A Nanobody Against an AlpA Family Transcriptional Regulator: One Interface, Change by Change

How does a binder grip a surface that is greasy and charged at once? The site studied here, on an AlpA family transcriptional regulator from Pelomonas saccharophila, sets leucines close to glutamates, an aspartate and a lysine. Oily side chains can bury the leucines, but any charged or polar group nearby needs a suitable partner. The binder is a nanobody, which meets the target mainly through its three variable loops, CDR1, CDR2 and CDR3. All structures and outcomes here are computed, not measured: each variant is judged from its modelled complex and how favorable that interface looks. Whether any of these designs binds in reality is unknown.

Target sequence: METLLSAQEVAALLKVSLRKFEQMVKDGKAPPHIRLGRLRRWPVEEVNEWMDERLREGAGAPHVGEEEN
Starting nanobody sequence: QVQLVESGGGLVQAGGSLRLSCAASRRIIGFYNMAWFRQAPGKEREFVAKIDADDGSTTYGDSVKGRFTISRDNAEYLVYLQMDSLKPEDTAVYYCAAGLNIRSLEREPNVLYWGQGTQVTVSS

Here is the predicted structure of the unmutated complex.
């Protein structure tokens, strides 16, 4: 079984606005999606894997205020 | 796949307490709203408690309000149900659940991941 999410559902899960999520998609900075006809759908496991990867990249530390600039 | 595993169930006398735990197989569970449901013999599964992944706000079913407390671990990998002042009618299989939308998480069709359940038996 594979639950398919809408853009709005993924945005809600990631705690960003739909507008922000759409920009992430355009920038190539969002979970992968598939097309079902004209609809875009995000398999929930792909979103989960993407979140796992982001957590690993974040490796326990805040970045911006501590690391540079 | 996300797997949820409950523990802490068992036999307890009326008036007693138990603490249930729900562990997730993946750290991403921290992004999900979490809930507890229960199913007594011969009854439909019913909502018990939920906790918002964003602000930690909690909601309880009327029959458990004031007696049960849902909480989430600092690491956001564990969810608890503290059950105090237990009554025989609290006897049920308790299920951990995860979902996307906190407002709809009180309803089974909106649950994405279910645990296998843990038995709680409250004797007189």
């Amino acid at each position: 079984m594979e639950t398919l999410l809408s853009a709005q559902e993924v945005a809600a899960l990631l705690k960003v606005s739909l507008r922000k999520f759409e920009q992430m998609v355009k920038d190539g900075k969002a979970p992968p999606h598939i097309r079902l006809g004209r609809l875009r759908r995000w398999p929930v496991e792909e979103v989960n894997e993407w979140m796992d990867e982001r957590l690993r990249e974040g490796a326990g530390a805040p970045h911006v205020g501590e690391e540079e600039n | 796949q996300v797997q949820l595993v409950e523990s802490g169930g068992g036999l307890v006398q009326a008036g007693g307490s138990l603490r249930l735990s729900c562990a997730a197989s993946r750290r991403i569970i921290g992004f999900y709203n979490m809930a507890w449901f229960r199913q007594a013999p011969g009854k439909e599964r019913e909502f018990v408690a939920k906790i918002d992944a964003d602000d930690g706000s909690t909601t309880y079913g009327d029959s458990v309000k004031g007696r049960f407390t849902i909480s989430r671990d600092n690491a956001e990998y564990l969810v608890y149900l503290q059950m105090d002042s237990l009554k025989p009618e609290d006897t049920a299989v308790y299920y951990c659940a995860a979902g996307l939308n906190i407002r709809s998480l009180e309803r089974e069709p909106n649950v994405l991941y279910w645990g296998q359940g843990t038995q709680v038996t409250v004797s007189s």

Residues are numbered sequentially along each chain, not by an antibody scheme. Each variant is built on the parent, the best design so far, which at first is the starting nanobody.

What happens when the parent takes Tyr32Met in CDR1 and Asp54Ser in CDR2? Tyr32 packs on target Leu13 and hydrogen-bonds to target Asn48, while Asp54 lies against target Lys15.
Result: The pair is predicted to be deleterious, and the parent stays. The model finds no reliable placement for either new side chain. Methionine is oily but has no hydroxyl, and serine has no charge to offer a lysine; either loss may contribute.

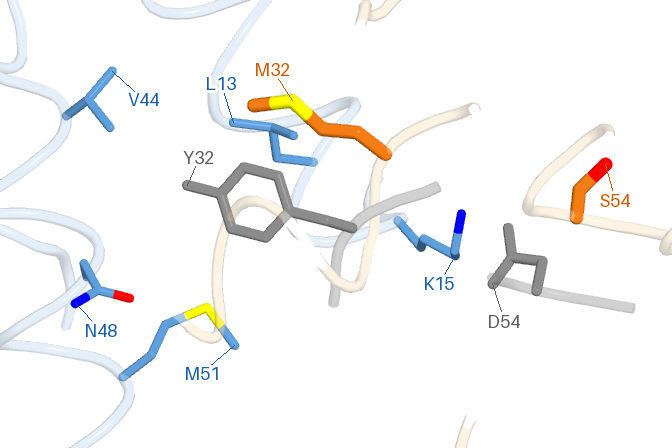
Tyr32Met and Asp54Ser near target Leu13, Lys15, Val44, Asn48 and Met51, with the old side chains gray, the new ones orange and the target's residues blue. The close-ups each come from a single predicted structure, whose polar contacts are dashed; only those that persist from model to model count as bonds in the text.

Can CDR1 be reshaped with Ile28Leu, Phe31Trp and Tyr32Gly together? In the parent, Ile28 packs on target Asn48, Met51 and Asp52. Phe31 covers Leu13, Met51 and Leu55, and its backbone hydrogen-bonds to Lys15. Tyr32 makes the contacts already described.
Result: This variant, too, is predicted to be deleterious, so the parent is unchanged. No dependable pose emerges for the three residues. Glycine removes the whole Tyr32 side chain, a likely cost, though the trio cannot be separated.

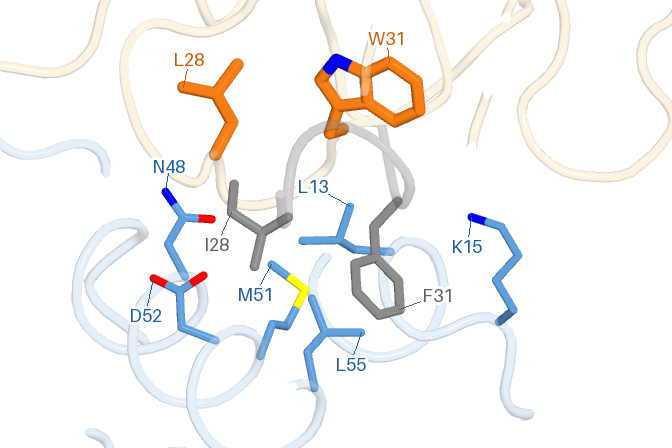
Phe31Trp and Ile28Leu laid onto the earlier design's pose, with target Leu13, Lys15, Asn48, Met51, Asp52 and Leu55.

What if two neighbors in CDR1 change, Arg27Met and Tyr32Lys? Arg27 rests on target Leu55, and Tyr32 again serves Leu13 and Asn48.
Result: Deleterious is the prediction, and the parent is kept. Neither new residue is placed with confidence. Lysine gives up an aromatic ring for a flexible charged chain, which probably suits Leu13 less well; the part played by methionine is unclear.

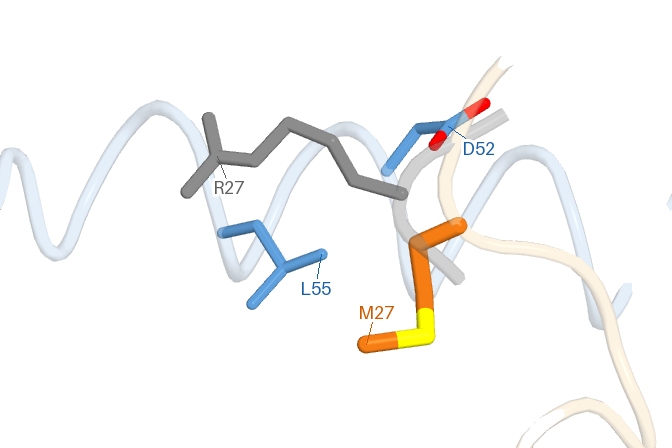
Arg27Met laid onto the earlier design's pose, with target Asp52 and Leu55.

Does a single added hydroxyl matter at position 31, through Phe31Tyr? The parent's phenylalanine packs on target Leu13, Met51 and Leu55, with a backbone hydrogen bond to Lys15.
Result: The change is predicted to be neutral, and the parent is not replaced. Tyrosine keeps every one of those contacts. The likely reason is that the aromatic ring does the work and the hydroxyl is tolerated.

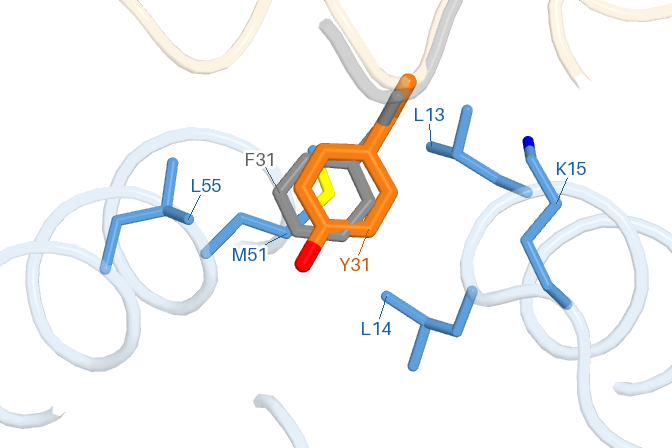
Phe31Tyr near target Leu13, Leu14, Lys15, Met51 and Leu55.

Would small polar residues serve at two loop positions, with Ile28Ser in CDR1 and Ala53Ser in CDR2? Ile28 packs on target Asn48, Met51 and Asp52, and Ala53 only grazes Lys15.
Result: Together they are predicted to be beneficial, and both are carried into the new parent. Ser28 still packs on Asn48 and Met51 and now hydrogen-bonds to Asp52 through both side chain and backbone; Ser53 hydrogen-bonds to Lys15. Giving charged target groups polar partners plausibly helps, but the shares of the two changes are unknown.

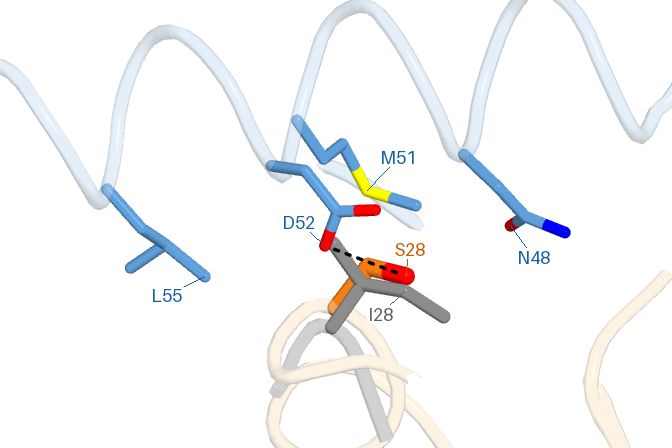
Ile28Ser near target Asn48, Met51, Asp52 and Leu55.

How much does Tyr32's hydroxyl count, if Tyr32Phe is joined by Asp54Thr? In the parent, Tyr32 packs on target Leu13 and Asn48 and hydrogen-bonds to Asn48, and Asp54 packs on Lys15.
Result: The variant is predicted to be deleterious, leaving the parent in place. Packing survives at both positions, and Ser28 even gains a hydrogen bond to Asn48, but Phe32 loses its own. That lost bond, the lost negative charge near Lys15, or both could explain the drop.

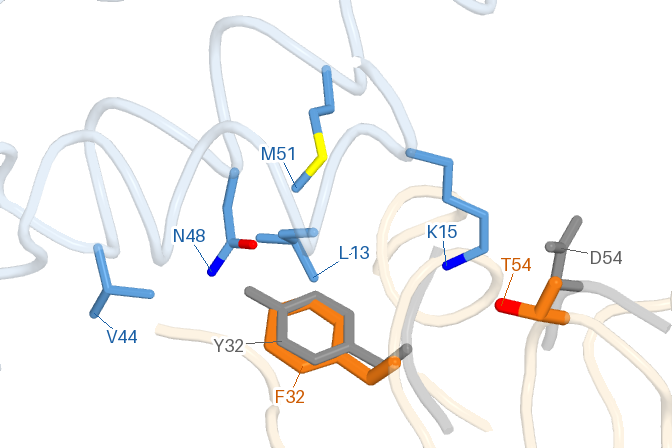
Tyr32Phe and Asp54Thr near target Leu13, Lys15, Val44, Asn48 and Met51.

Can a larger aromatic residue take over at 32, in Arg27Ser with Tyr32Trp? Arg27 sits close to target Arg56, a like charge, while Tyr32 packs on Leu13 and Asn48 and bonds to Asn48.
Result: A large loss is predicted, strongly deleterious, and the parent remains. The model settles on no clear position for either residue. Tryptophan is bulkier than tyrosine and lacks its hydroxyl, which may be the trouble, and easing the clash of charges at 27 evidently does not compensate.

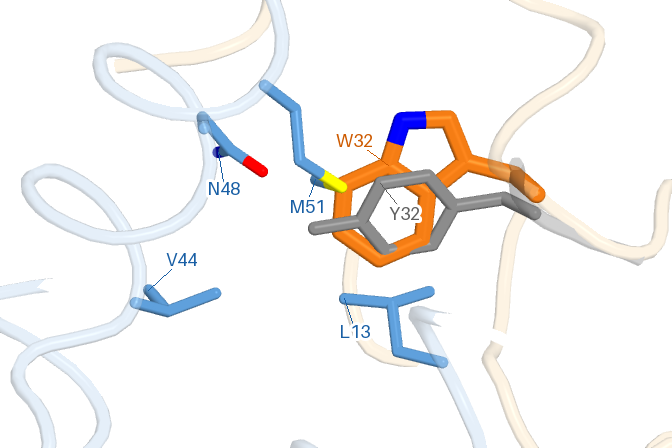
Tyr32Trp laid onto the earlier design's pose, with target Leu13, Val44, Asn48 and Met51.

What follows from Ser28Tyr, Tyr32Gln and, in CDR3, Leu100Tyr? Ser28 packs on target Asn48 and Met51 and hydrogen-bonds to Asp52; Tyr32 holds Leu13 and Asn48; Leu100 packs on Glu9 and Leu13.
Result: The trio is predicted to be strongly deleterious, so the parent stands. All three new side chains lack a trustworthy pose. Glutamine can hydrogen-bond but has no ring to lay on Leu13, one probable cost among several possible ones.

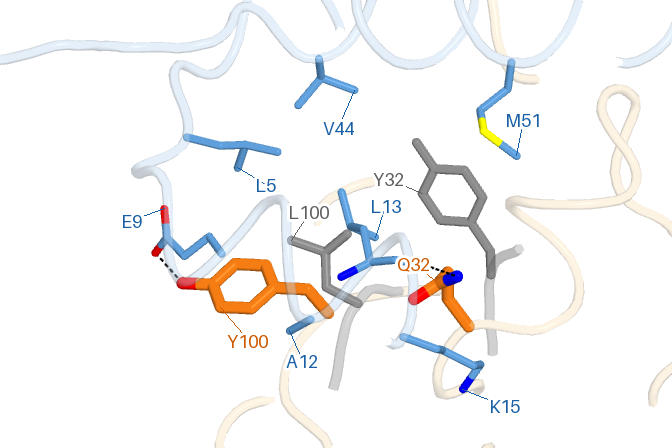
Tyr32Gln and Leu100Tyr near target Leu5, Glu9, Ala12, Leu13, Lys15, Val44 and Met51.

Is arginine needed at 26, or will Arg26His do, alongside Ser53Thr and Asp54Ile in CDR2? Arg26 forms salt bridges with target Glu45, Glu49 and Asp52. Ser53 hydrogen-bonds to Lys15, and Asp54 packs on it.
Result: Again the prediction is strongly deleterious, and the parent is retained. None of the three replacements is confidently placed. Histidine is usually mostly uncharged at neutral pH and isoleucine offers lysine no polar partner, so weaker charge pairing is a fair guess.

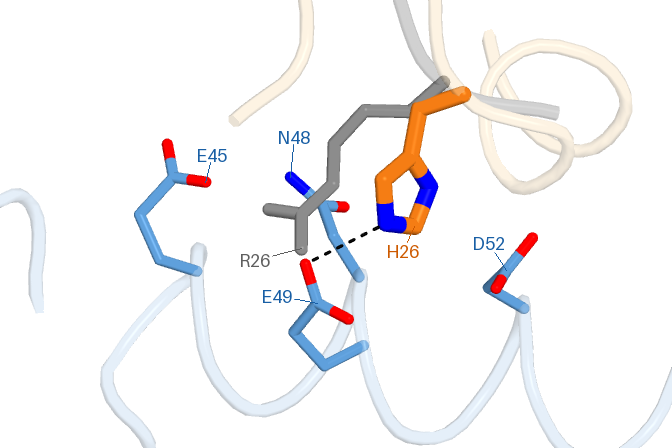
Arg26His near target Glu45, Asn48, Glu49 and Asp52.

Could an aromatic residue replace that arginine, in Arg26Tyr with Ser28Asn? Arg26 has its three acidic partners, and Ser28 its packing on target Asn48 and Met51 and its hydrogen bonds to Asp52.
Result: Deleterious, by prediction, and the parent does not change. Both new residues are left without a firm pose. Tyrosine carries no positive charge to answer the acids, the likeliest cost, although asparagine may add to it.

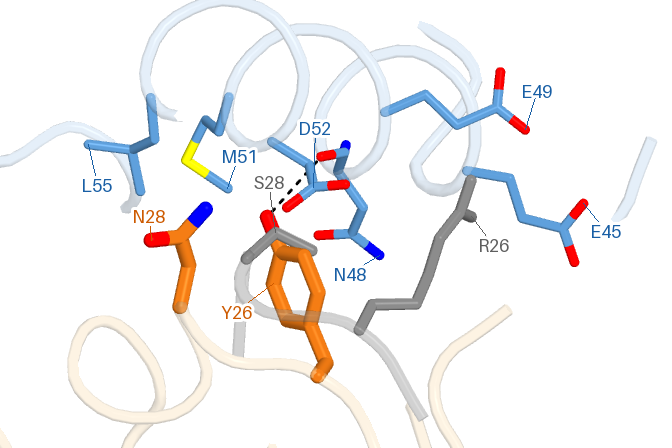
Arg26Tyr and Ser28Asn near target Glu45, Asn48, Glu49, Met51, Asp52 and Leu55.

What does a proline do in CDR3, at Asn101Pro? The parent's Asn101 has no steady contact with the target.
Result: This single change is predicted to be beneficial and joins the new parent. Pro101 packs on target Leu13. Elsewhere, Asp54 gains a salt bridge with Lys15, Ile102 packs on Ala12, and Arg103 pairs with Glu9. Proline is both oily and rigid, so it may bury leucine while steadying the loop.

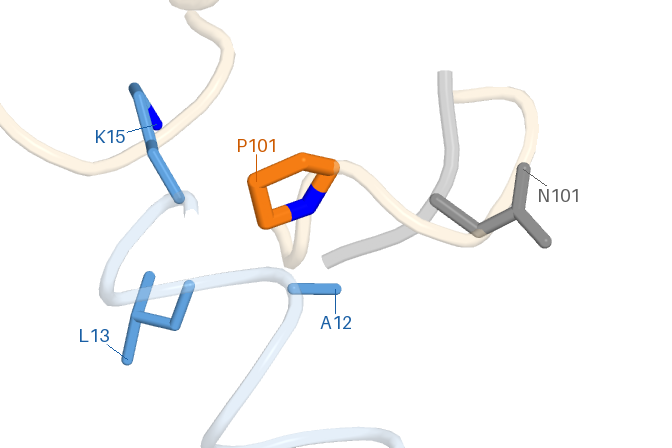
Asn101Pro near target Ala12, Leu13 and Lys15.

Can two arginines give way together, in Arg26Tyr, Arg27Tyr and Ser53Glu? Here Arg26 packs on and salt-bridges target Asp52, Arg27 hydrogen-bonds to Asp52 through its backbone, and Ser53 hydrogen-bonds to Lys15.
Result: The combination is predicted to be strongly deleterious; the parent holds. No new side chain finds a confident position. Two positive charges vanish beside an acidic patch, a probable cause, and a glutamate that might have attracted Lys15 does not rescue the variant.

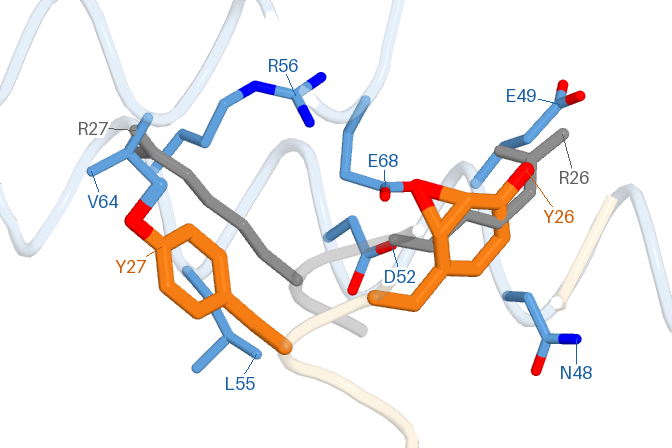
Arg26Tyr and Arg27Tyr near target Asn48, Glu49, Asp52, Leu55, Arg56, Val64 and Glu68.

What if position 32 changes alone, to a long positive residue, Tyr32Arg? Tyr32 still packs on target Leu13 and Asn48 and hydrogen-bonds to Asn48.
Result: Even alone, the change is predicted to be strongly deleterious, and the parent is kept. Arg32 has no reliable pose. With nothing else altered, the loss belongs to this position; arginine probably cannot replace an aromatic ring on leucine.

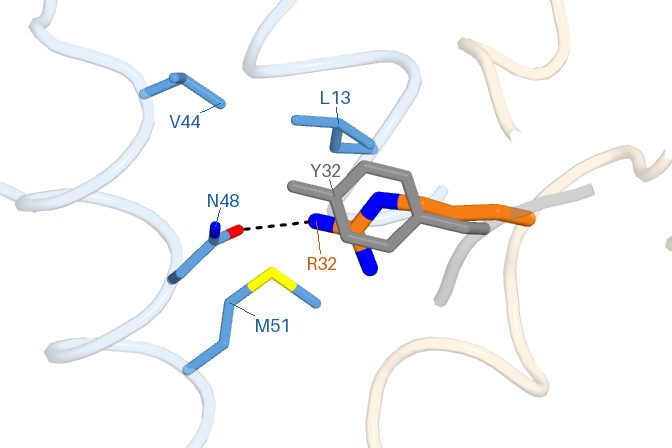
Tyr32Arg near target Leu13, Val44, Asn48 and Met51.

How does the parent respond to Asp54Asn, Arg103Lys and Tyr113Phe? Asp54 salt-bridges target Lys15, Arg103 salt-bridges Glu9, and Tyr113 hydrogen-bonds to Glu45 and Asn48.
Result: The set is predicted to be beneficial, and all three pass into the new parent. Asn54 hydrogen-bonds to Lys15, Lys103 keeps the salt bridge with Glu9, and Phe113 trades its hydrogen bonds for packing on Val44. Phe31 loses its contact with Leu14. Oily packing on valine may be a gain, but no single change can claim the credit.

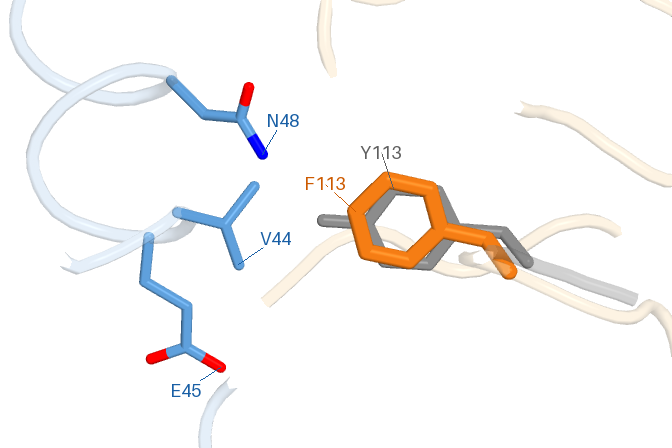
Tyr113Phe near target Val44, Glu45 and Asn48.

Are the side chains at 28 and 102 both needed, given Ser28Gly and Ile102Glu? Ser28 packs on target Asn48 and Met51 and hydrogen-bonds to Asp52; Ile102 packs on Glu9 and Ala12.
Result: Strongly deleterious, the prediction says, and the parent survives. Gly28 merely skims Met51, Asp52 and Leu55, and Glu102 has no lasting contact. Arg27 gains packing on Leu55 and Phe31 on Leu14, but Tyr32 loses its packing on Asn48. Glycine has no side chain to bond with, and a glutamate near Glu9 would be repelled; both may matter.

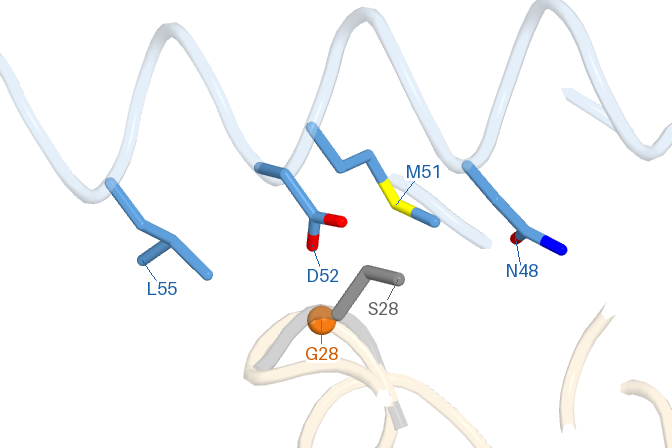
Ser28Gly near target Asn48, Met51, Asp52 and Leu55.

What do Gly30Ile, Phe31Tyr and Asn33Asp do together in CDR1? Gly30 and Asn33 have no steady contact with the target, while Phe31 packs on Leu13, Met51 and Leu55 and bonds to Lys15 through its backbone.
Result: The trio is predicted to be beneficial and enters the new parent. Ile30 now packs on Leu55, and Tyr31 keeps its contacts and adds Leu14. Asp33 still touches nothing steadily, and binder Leu112 loses its packing on Thr3. An oily side chain against a leucine is a plausible source of the gain.

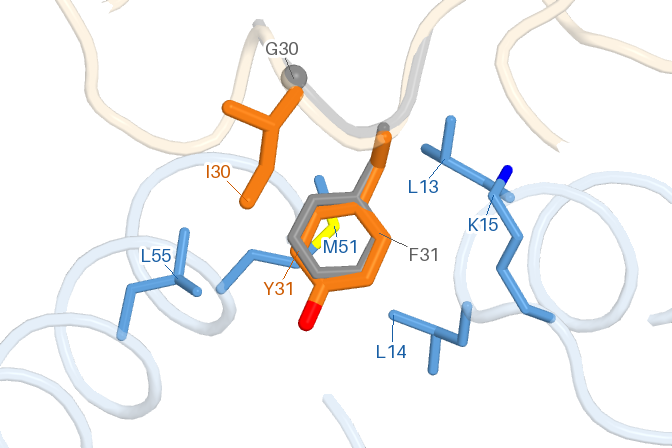
Phe31Tyr and Gly30Ile near target Leu13, Leu14, Lys15, Met51 and Leu55.

Does the new tyrosine at 31 matter, if Tyr31Phe reverses it? Tyr31 packs on target Leu13, Leu14, Met51 and Leu55, with its backbone bonded to Lys15.
Result: The reversal is predicted to be neutral, so the parent keeps its tyrosine. Phe31 drops Leu14 but packs on Lys15 and otherwise holds its contacts. Since either ring serves, the preceding gain probably owes more to Gly30Ile, Asn33Asp or both.

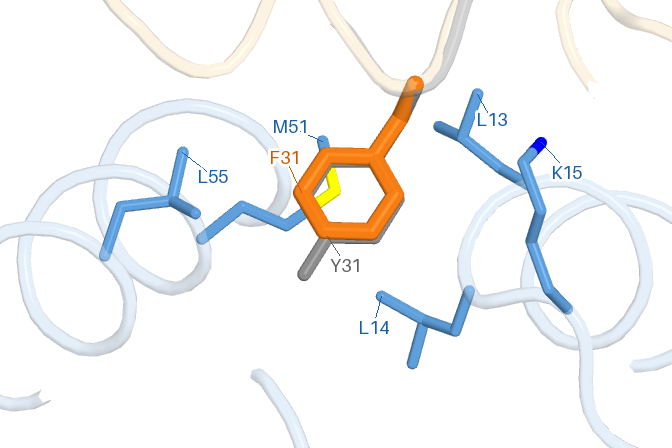
Tyr31Phe near target Leu13, Leu14, Lys15, Met51 and Leu55.

The best design overall is therefore the parent that holds Ile30, Tyr31 and Asp33, along with Ser28, Ser53, Asn54, Pro101, Lys103 and Phe113 from earlier steps. It is predicted to be far better than the starting nanobody.

Final nanobody sequence: QVQLVESGGGLVQAGGSLRLSCAASRRSIIYYDMAWFRQAPGKEREFVAKIDSNDGSTTYGDSVKGRFTISRDNAEYLVYLQMDSLKPEDTAVYYCAAGLPIKSLEREPNVLFWGQGTQVTVSS

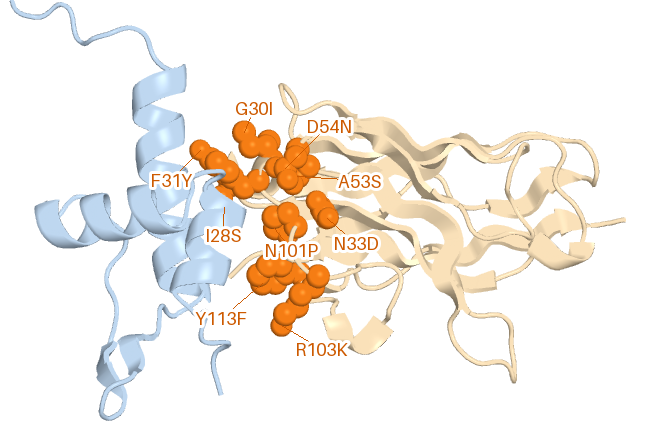
The whole final complex, with the target pale blue, the binder pale orange and the side chains that differ from the start shown as orange spheres.

What does this target want from a binder? The predictions favor an aromatic residue with a hydroxyl at binder position 32, to cover target Leu13 and reach Asn48: all seven replacements tried there do worse, though only arginine was tested alone. Position 31 wants an aromatic ring, and phenylalanine and tyrosine serve equally well. Arginine at 26 suits the acidic cluster of Glu45, Glu49 and Asp52; histidine and tyrosine both fail there, always in company with other changes. Serine looks best at 28, facing Asp52, and at 53, facing Lys15, again with some doubt because changes came together. Position 54 appears to need a polar partner for Lys15, and asparagine or aspartate fits better than serine, threonine or isoleucine did in their combinations. In CDR3, proline at 101 is favored on its own evidence, while an oily residue at 102 and a positive one at 103 match Ala12 and Glu9. Isoleucine at 30 and phenylalanine at 113 look useful against Leu55 and Val44, but neither was isolated. The things to avoid are losing the ring at 32, removing the positive charge at 26, and placing a negative charge beside Glu9.